A methionine on a helix of the anti-sigma F factor antagonist lay at the centre of this site, with hydrophobic side chains from a nanobody's CDR1 and CDR2 gathered around it. Charged and polar target residues bordered the patch. Every structure and outcome here reflects how a predictive model saw the interface, and none was measured in a laboratory.

Target sequence: MKFNNQKNTLFVDLNGELDHHNAQKIREKIDSHINENGYKNISLNLQGLNFMDSSGIGLIMGRYKLVNELGGTVFLTNVNPRVAKILDMSGIHKLVDVYDSEEEVLQHL

Starting nanobody: QVQLVESGGGLAQAGGSLRLSCAASGRTSSIVVVAWFRQPPGKEREFVAAGFVLLDNTYYADSVKGRFTISRDNAKNTVYLQMNSLKPEDTAVYYCAAWDGYPTSDPGYYDYWGQGTQVTVSS

In silico complex, binder last:
Amino acid sequence: MKFNNQKNTLFVDLNGELDHHNAQKIREKIDSHINENGYKNISLNLQGLNFMDSSGIGLIMGRYKLVNELGGTVFLTNVNPRVAKILDMSGIHKLVDVYDSEEEVLQHL
Amino acid sequence: QVQLVESGGGLAQAGGSLRLSCAASGRTSSIVVVAWFRQPPGKEREFVAAGFVLLDNTYYADSVKGRFTISRDNAKNTVYLQMNSLKPEDTAVYYCAAWDGYPTSDPGYYDYWGQGTQVTVSS
Repeated sequence: MKFNNQKNTLFVDLNGELDHHNAQKIREKIDSHINENGYKNISLNLQGLNFMDSSGIGLIMGRYKLVNELGGTVFLTNVNPRVAKILDMSGIHKLVDVYDSEEEVLQHL
Repeated sequence: QVQLVESGGGLAQAGGSLRLSCAASGRTSSIVVVAWFRQPPGKEREFVAAGFVLLDNTYYADSVKGRFTISRDNAKNTVYLQMNSLKPEDTAVYYCAAWDGYPTSDPGYYDYWGQGTQVTVSS
């Protein structure tokens, strides 16, 4: 899991699986970065994910609610077809913005 | 910093209906999931239903599936439990609970709890 920042946005590279076994640790690391630096937006790069369950949906929505208080949003990028199906079934795409790449997120910002 | 207040409990006849409300106040950004639990007389607290506050994903205990429906009004920060086809076995104190994780039947995960509302179903 890698972190980067640009234009008041925390960029996070997620890899492997996002499930109830690791969602808490991932959440804690993201929240620590936000608390220390106060980012307005979060961009999650899902290219490295091969699985996600309801705890991953909860993680995304919780980060959305957190930054939405500051007038910001959550971006999802590089969503593969398997993860895209999970996102579509959950309906979370109605809350967060999906882009093909982090470059597109940066151009939007 | 989050407060949950249940309402809508009371007495119902078997086969009847009640609608419970769970109103949230304070820092509601900390709420991702709301669940309903119940504690029947002399028994342990048990799971009833759960859902995400901003998504349509809902989960039910087998004993209430098809009879109870969880829903929400996000403008009011309120989650509902519609209870239809009530049975005497549904008699319990009903609690709403919330946290920033995912829907689960394990009450130990939930950080915030209401004080409960009594539901009594007579035969």

Residues are numbered sequentially along each chain, not by an antibody scheme, which makes the methionine target M61. Each trial changed the parent, meaning the best binder up to that point, and was compared with it.

## Trial 1: S29K and V53L

In the binder's CDR1, S29 lay against target K65 and hydrogen-bonded to E69, while V53 in CDR2 only grazed target M61 and K65. Together, S29K and V53L were predicted to impair binding severely. The variant could not be placed reliably on the target. A lysine beside target K65 may have been repelled despite the nearby E69, but neither change was tested alone.

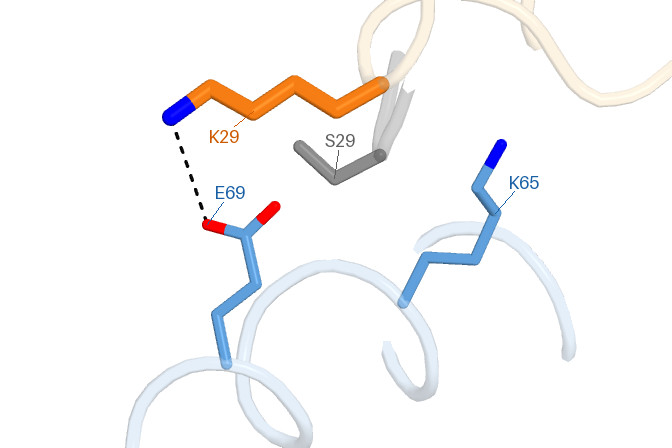
S29K is shown with the old side chain in gray, the new one in orange, and target K65 and E69 in blue. The close-ups each come from a single predicted structure, whose polar contacts are dashed; the discussion ignores those that don't recur across predictions.

## Trial 2: L54N and Y102F

L54N replaced a CDR2 leucine nestled among target M61, Y64, K65 and L95, and Y102F removed the hydroxyl from a CDR3 ring touching target H20 and S55. The pair badly underperformed the parent in silico, leaving no dependable contacts. A polar amide in largely nonpolar surroundings was a plausible cause, although this trial could not separate the changes.

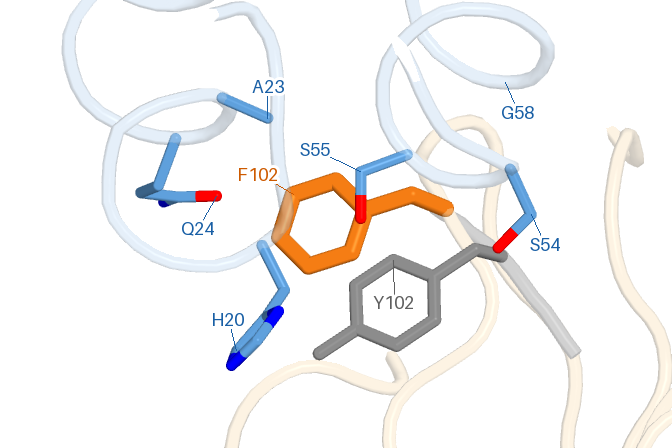
Y102F is shown with target H20, A23, Q24, S54, S55 and G58.

## Trial 3: V32I and V53Q

Binder V32 in CDR1 rested on target G58 and M61, and binder V53 sat at the margin of the interface. With V32I and V53Q, predicted binding fell sharply and no trustworthy complex emerged. The extra methyl group may have crowded the helix, or the glutamine may have disturbed CDR2.

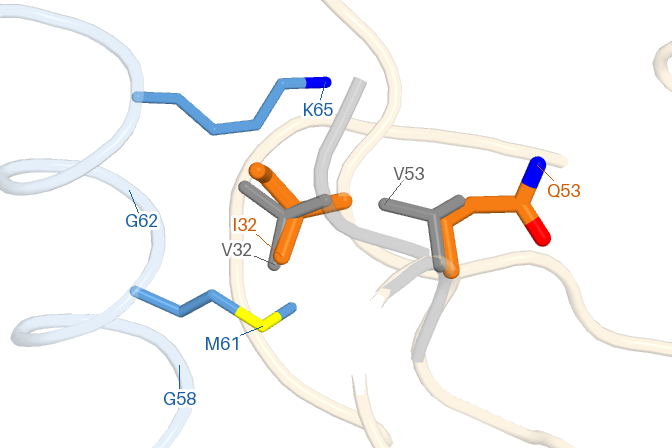
V32I and V53Q appear beside target G58, M61, G62 and K65.

## Trial 4: F52S and D100Y

F52S removed a CDR2 ring covering target I57, G58 and M61, while D100Y replaced the CDR3 aspartate that formed a salt bridge with target R27. This variant underperformed by a wide margin in silico, and its placement was uncertain. It had given up both a nonpolar surface and a complementary charge, and either loss could have mattered.

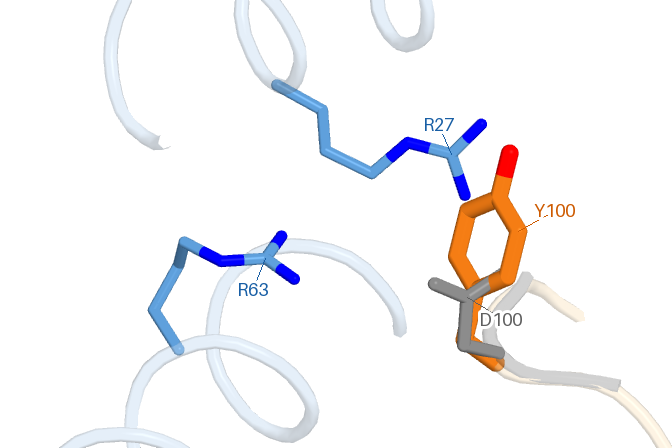
D100Y, laid onto the parent's pose, is shown with target R27 and R63.

## Trial 5: L54Y

L54Y put a tyrosine where the binder's leucine met target M61, Y64, K65 and L95. This single change was predicted to impair binding greatly. No reliable arrangement was found, but the result suggested that the recess suited a compact aliphatic side chain better than a long, rigid ring with a polar tip.

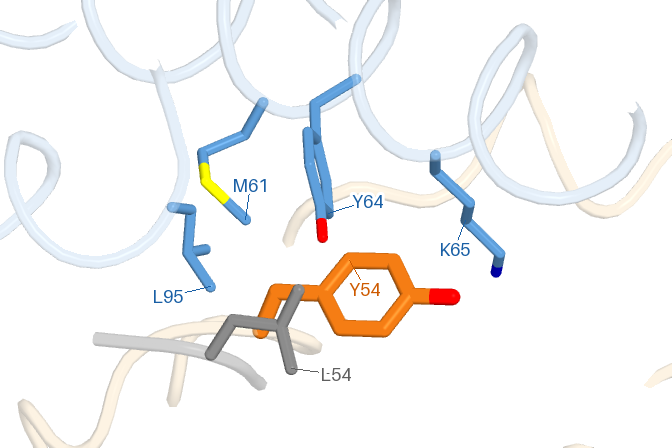
L54Y is shown among target M61, Y64, K65 and L95.

## Trial 6: N57S

N57S shortened a CDR2 side chain that only brushed target M89 and S90. The variant outperformed the parent in silico, and the change was carried forward.

Binder S57 made no consistent contact with the target. Over in CDR3, D100 gained a salt bridge to target R63 but also came near the like charge of target D31. These contacts did not clearly explain the gain, which may have come from a small adjustment in how the loops sat.

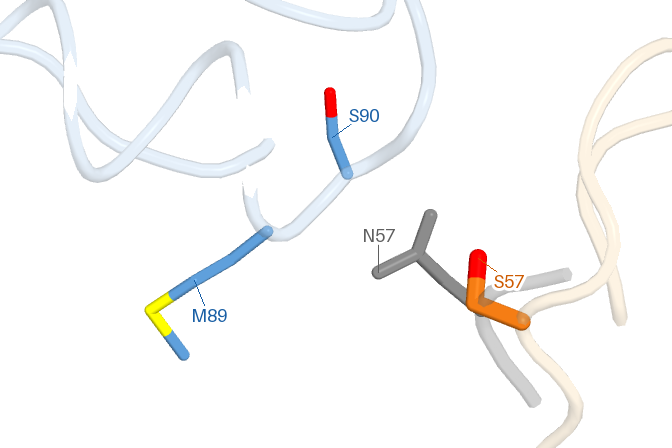
N57S appears with target M89 and S90.

## Trial 7: Y102F

In the new parent, binder Y102 touched target H20, S54 and S55. On its own, Y102F was predicted to impair binding. The phenylalanine kept target H20 and S55 but lost S54, while binder D100 gained packing against target R27. The hydroxyl may have helped seat the ring in this setting. The loss was milder than in trial 2, which cast suspicion on L54N there, although the parents differed.

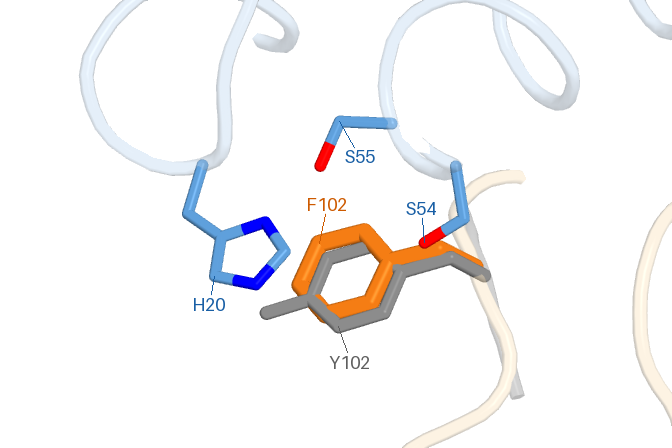
Y102F is shown beside target H20, S54 and S55.

## Trial 8: S29L and F52L

S29L removed the binder hydroxyl that bonded to target E69, and F52L exchanged the ring over target I57, G58 and M61 for a branched chain. In silico, the result fell far short of the parent and had no credible bound position. Leucine may have covered the helix less well than a flat ring, but the missing hydrogen bond could also have contributed.

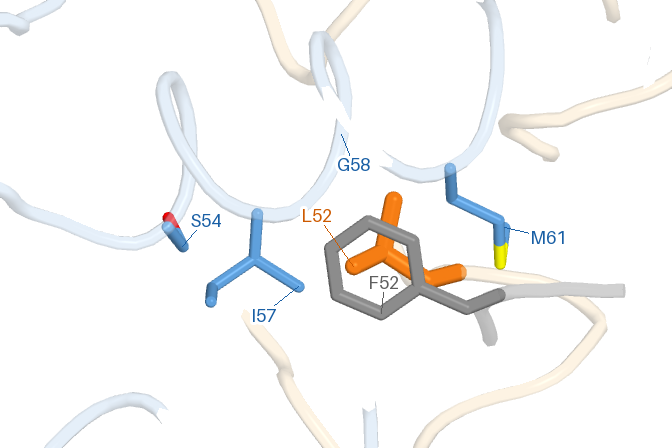
F52L is drawn with target S54, I57, G58 and M61.

## Trial 9: G101A and Y102D

Within CDR3, G101A added a methyl group to a residue that skimmed target G58, and Y102D put a carboxylate in place of the ring against target H20, S54 and S55. A large loss of binding was predicted, with no dependable structure. Aspartate probably could not replace the ring's packing, and alanine may have restricted the loop's backbone.

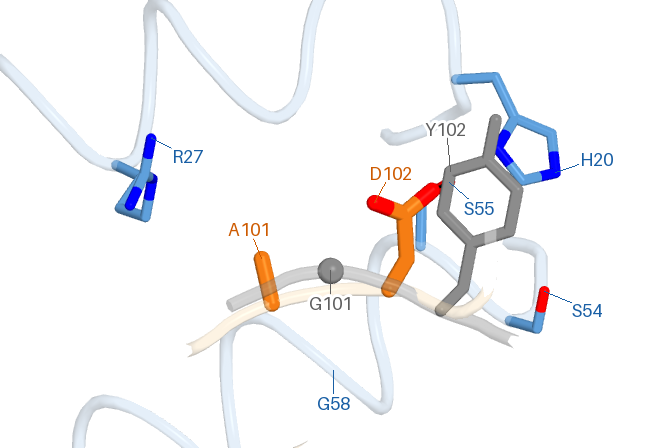
Y102D and G101A appear with target H20, R27, S54, S55 and G58.

## Trial 10: F52M

F52M offered a flexible, still hydrophobic side chain where the binder's phenylalanine lay on target I57, G58 and M61. It underperformed heavily in silico and could not be positioned with confidence. Hydrophobicity alone seemed insufficient here. A glycine such as target G58 leaves a shallow, open spot on a helix, which an aromatic face is well shaped to cover.

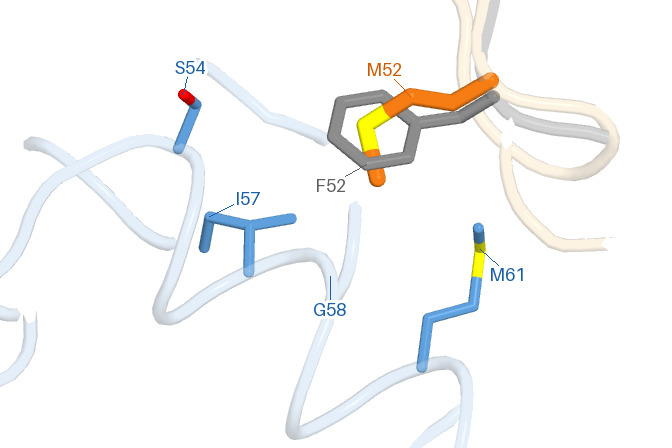
F52M is shown beside target S54, I57, G58 and M61.

## Trial 11: F52L and L55I

F52L again replaced the binder ring over target G58, this time alongside L55I at a CDR2 leucine touching target M61, S90 and I92. The combination was predicted to weaken binding drastically, and its contacts could not be established. Loss of the ring was a likely contributor, though isoleucine's branch near the backbone might also have fitted poorly.

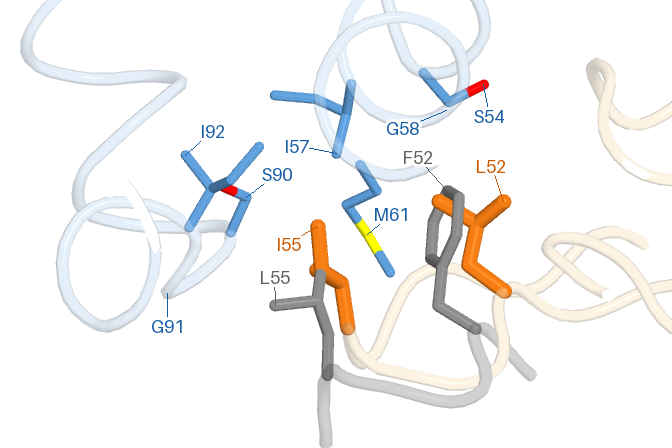
L55I and F52L are shown with target S54, I57, G58, M61, S90, G91 and I92.

## Trial 12: F52S

F52S, now alone, left a small polar group where the binder had covered target I57, G58 and M61. The parent far outperformed this variant in silico. No convincing complex formed, presumably because serine left the patch uncovered. This change could therefore have accounted for trial 4 by itself, and the effect of D100Y remained unknown.

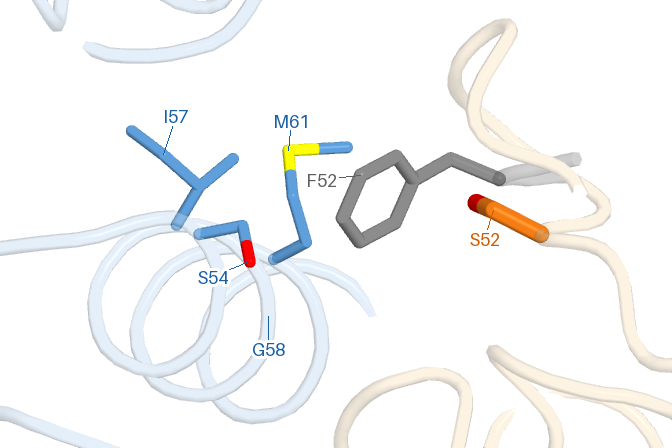
F52S appears with target S54, I57, G58 and M61.

## Trial 13: F52H

F52H substituted an imidazole for the binder's phenyl ring on target I57, G58 and M61. Predicted binding was severely impaired, and the nanobody's position was unresolved. Being flat and aromatic was apparently not enough, as histidine is smaller and more polar than phenylalanine and costs more to bury without a hydrogen-bond partner.

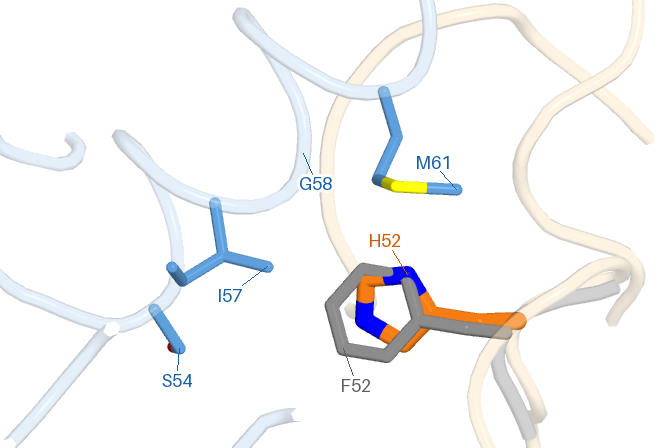
F52H is drawn beside target S54, I57, G58 and M61.

## Trial 14: G101T

G101T gave a short, branched side chain to the CDR3 glycine that lightly touched target G58. The variant greatly underperformed in silico, with no reliable contacts to interpret. Threonine's bulk lies right beside the backbone, so it may have strained the loop without reaching enough target surface to compensate.

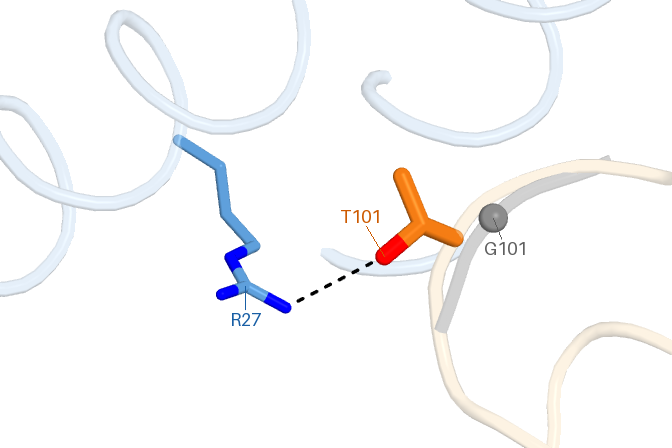
G101T is shown with target R27.

## Trial 15: S29G

S29G removed the CDR1 side chain that hydrogen-bonded to target E69. The change was predicted to impair binding. Binder G29 made only glancing contact with target K65 and E69. Binder D100 gained packing on target R27 and moved away from target D31, but lost its salt bridge to R63. The missing hydrogen bond, a more flexible CDR1 or the shift in CDR3 could each have played a part.

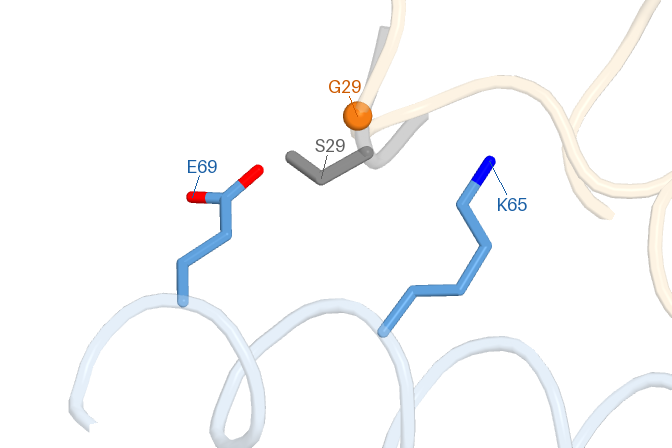
S29G appears beside target K65 and E69.

## Trial 16: V53Q and Y102L

In this parent, binder V53 leaned on target K65, and binder Y102 lay against target H20, S54 and S55. Combining V53Q with Y102L caused a steep drop in predicted binding and left the complex ill defined. Leucine may have been a poor substitute for the ring, but V53Q had also been present in trial 3 and was equally open to suspicion.

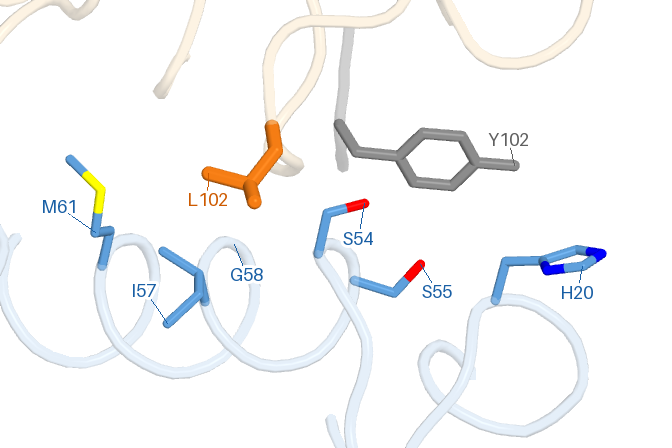
Y102L is shown with target H20, S54, S55, I57, G58 and M61.

## Trial 17: F52W and Y102F

F52W enlarged the binder ring on target I57, G58 and M61, and Y102F trimmed the one on target H20, S54 and S55. The pair was predicted to improve binding, and both changes joined N57S in the parent.

Binder W52 kept the phenylalanine's contacts and extended to target S54, while binder F102 retained all of the tyrosine's partners. Binder L55 picked up target G91, and binder V32 lost target G58. Since Y102F alone had underperformed on the same parent, the gain pointed to F52W, whose broad indole probably covered the helix more fully. Whether tyrosine would have served better alongside W52 was not tested.

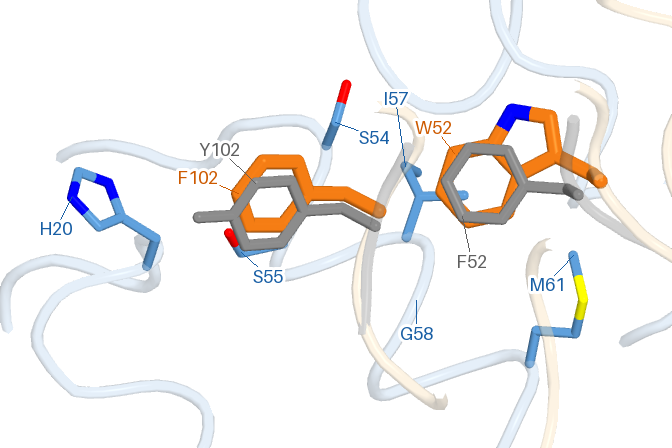
F52W and Y102F appear with target H20, S54, S55, I57, G58 and M61.

## Trial 18: S29A and G101W

S29A took away the binder hydroxyl bonded to target E69, and G101W placed a tryptophan at the CDR3 glycine that scarcely reached target R27 and G58. This variant outperformed the parent in silico, and both changes were kept.

Binder W101 packed against target A23, Q24 and R27 on one helix and S55 and G58 on another, and it hydrogen-bonded to the backbone of S55. Binder A29 only brushed target K65 and E69. Binder V53 lost its packing on target K65, as did binder L55 on target S90 and G91. The indole probably reached far enough to repay the loss of glycine, which short side chains may have been unable to do. Neither change was tried alone, however, so the credit could not be assigned.

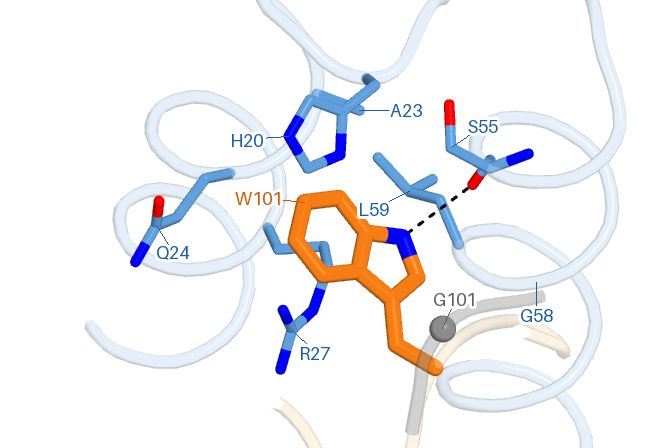
G101W is shown among target H20, A23, Q24, R27, S55, G58 and L59.

## The final design and what the target favored

The best design came from trial 18 and carried S29A, F52W, N57S, G101W and Y102F. It far outperformed the starting nanobody in silico, and its interface was predicted with confidence.

Final sequence: QVQLVESGGGLAQAGGSLRLSCAASGRTASIVVVAWFRQPPGKEREFVAAGWVLLDSTYYADSVKGRFTISRDNAKNTVYLQMNSLKPEDTAVYYCAAWDWFPTSDPGYYDYWGQGTQVTVSS

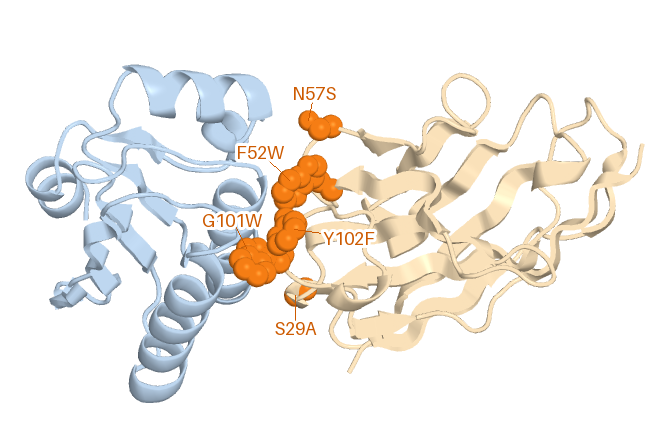
The whole final complex is shown with the target in pale blue, the binder in pale orange, and side chains that differ from the start as orange spheres.

The predictions favored broad aromatic faces around target G58. Binder position 52 did best with tryptophan, followed by phenylalanine, whereas methionine, histidine and serine each did far worse, as did both pairs containing leucine. Tryptophan at binder position 101 bridged two target helices, while threonine there was strongly disfavored. Binder position 102 held a ring against target H20 and S55 in every parent, and pairs that removed it fared badly.

Around target M61, the favored designs kept the binder's aliphatic V32, L54 and L55, and tyrosine at position 54 was a change to avoid. Polar contacts lined the rim, where the backbone of binder I31 bonded to target K65, binder D100 paired with target R27, and binder Y109 bonded to target H20. Serine was preferred to asparagine at binder position 57, and serine or alanine at position 29 looked safer than glycine. Overall, the predictions favored large rings over the target's exposed glycine and compact hydrophobic side chains around its methionine, with small polar residues kept out of that core.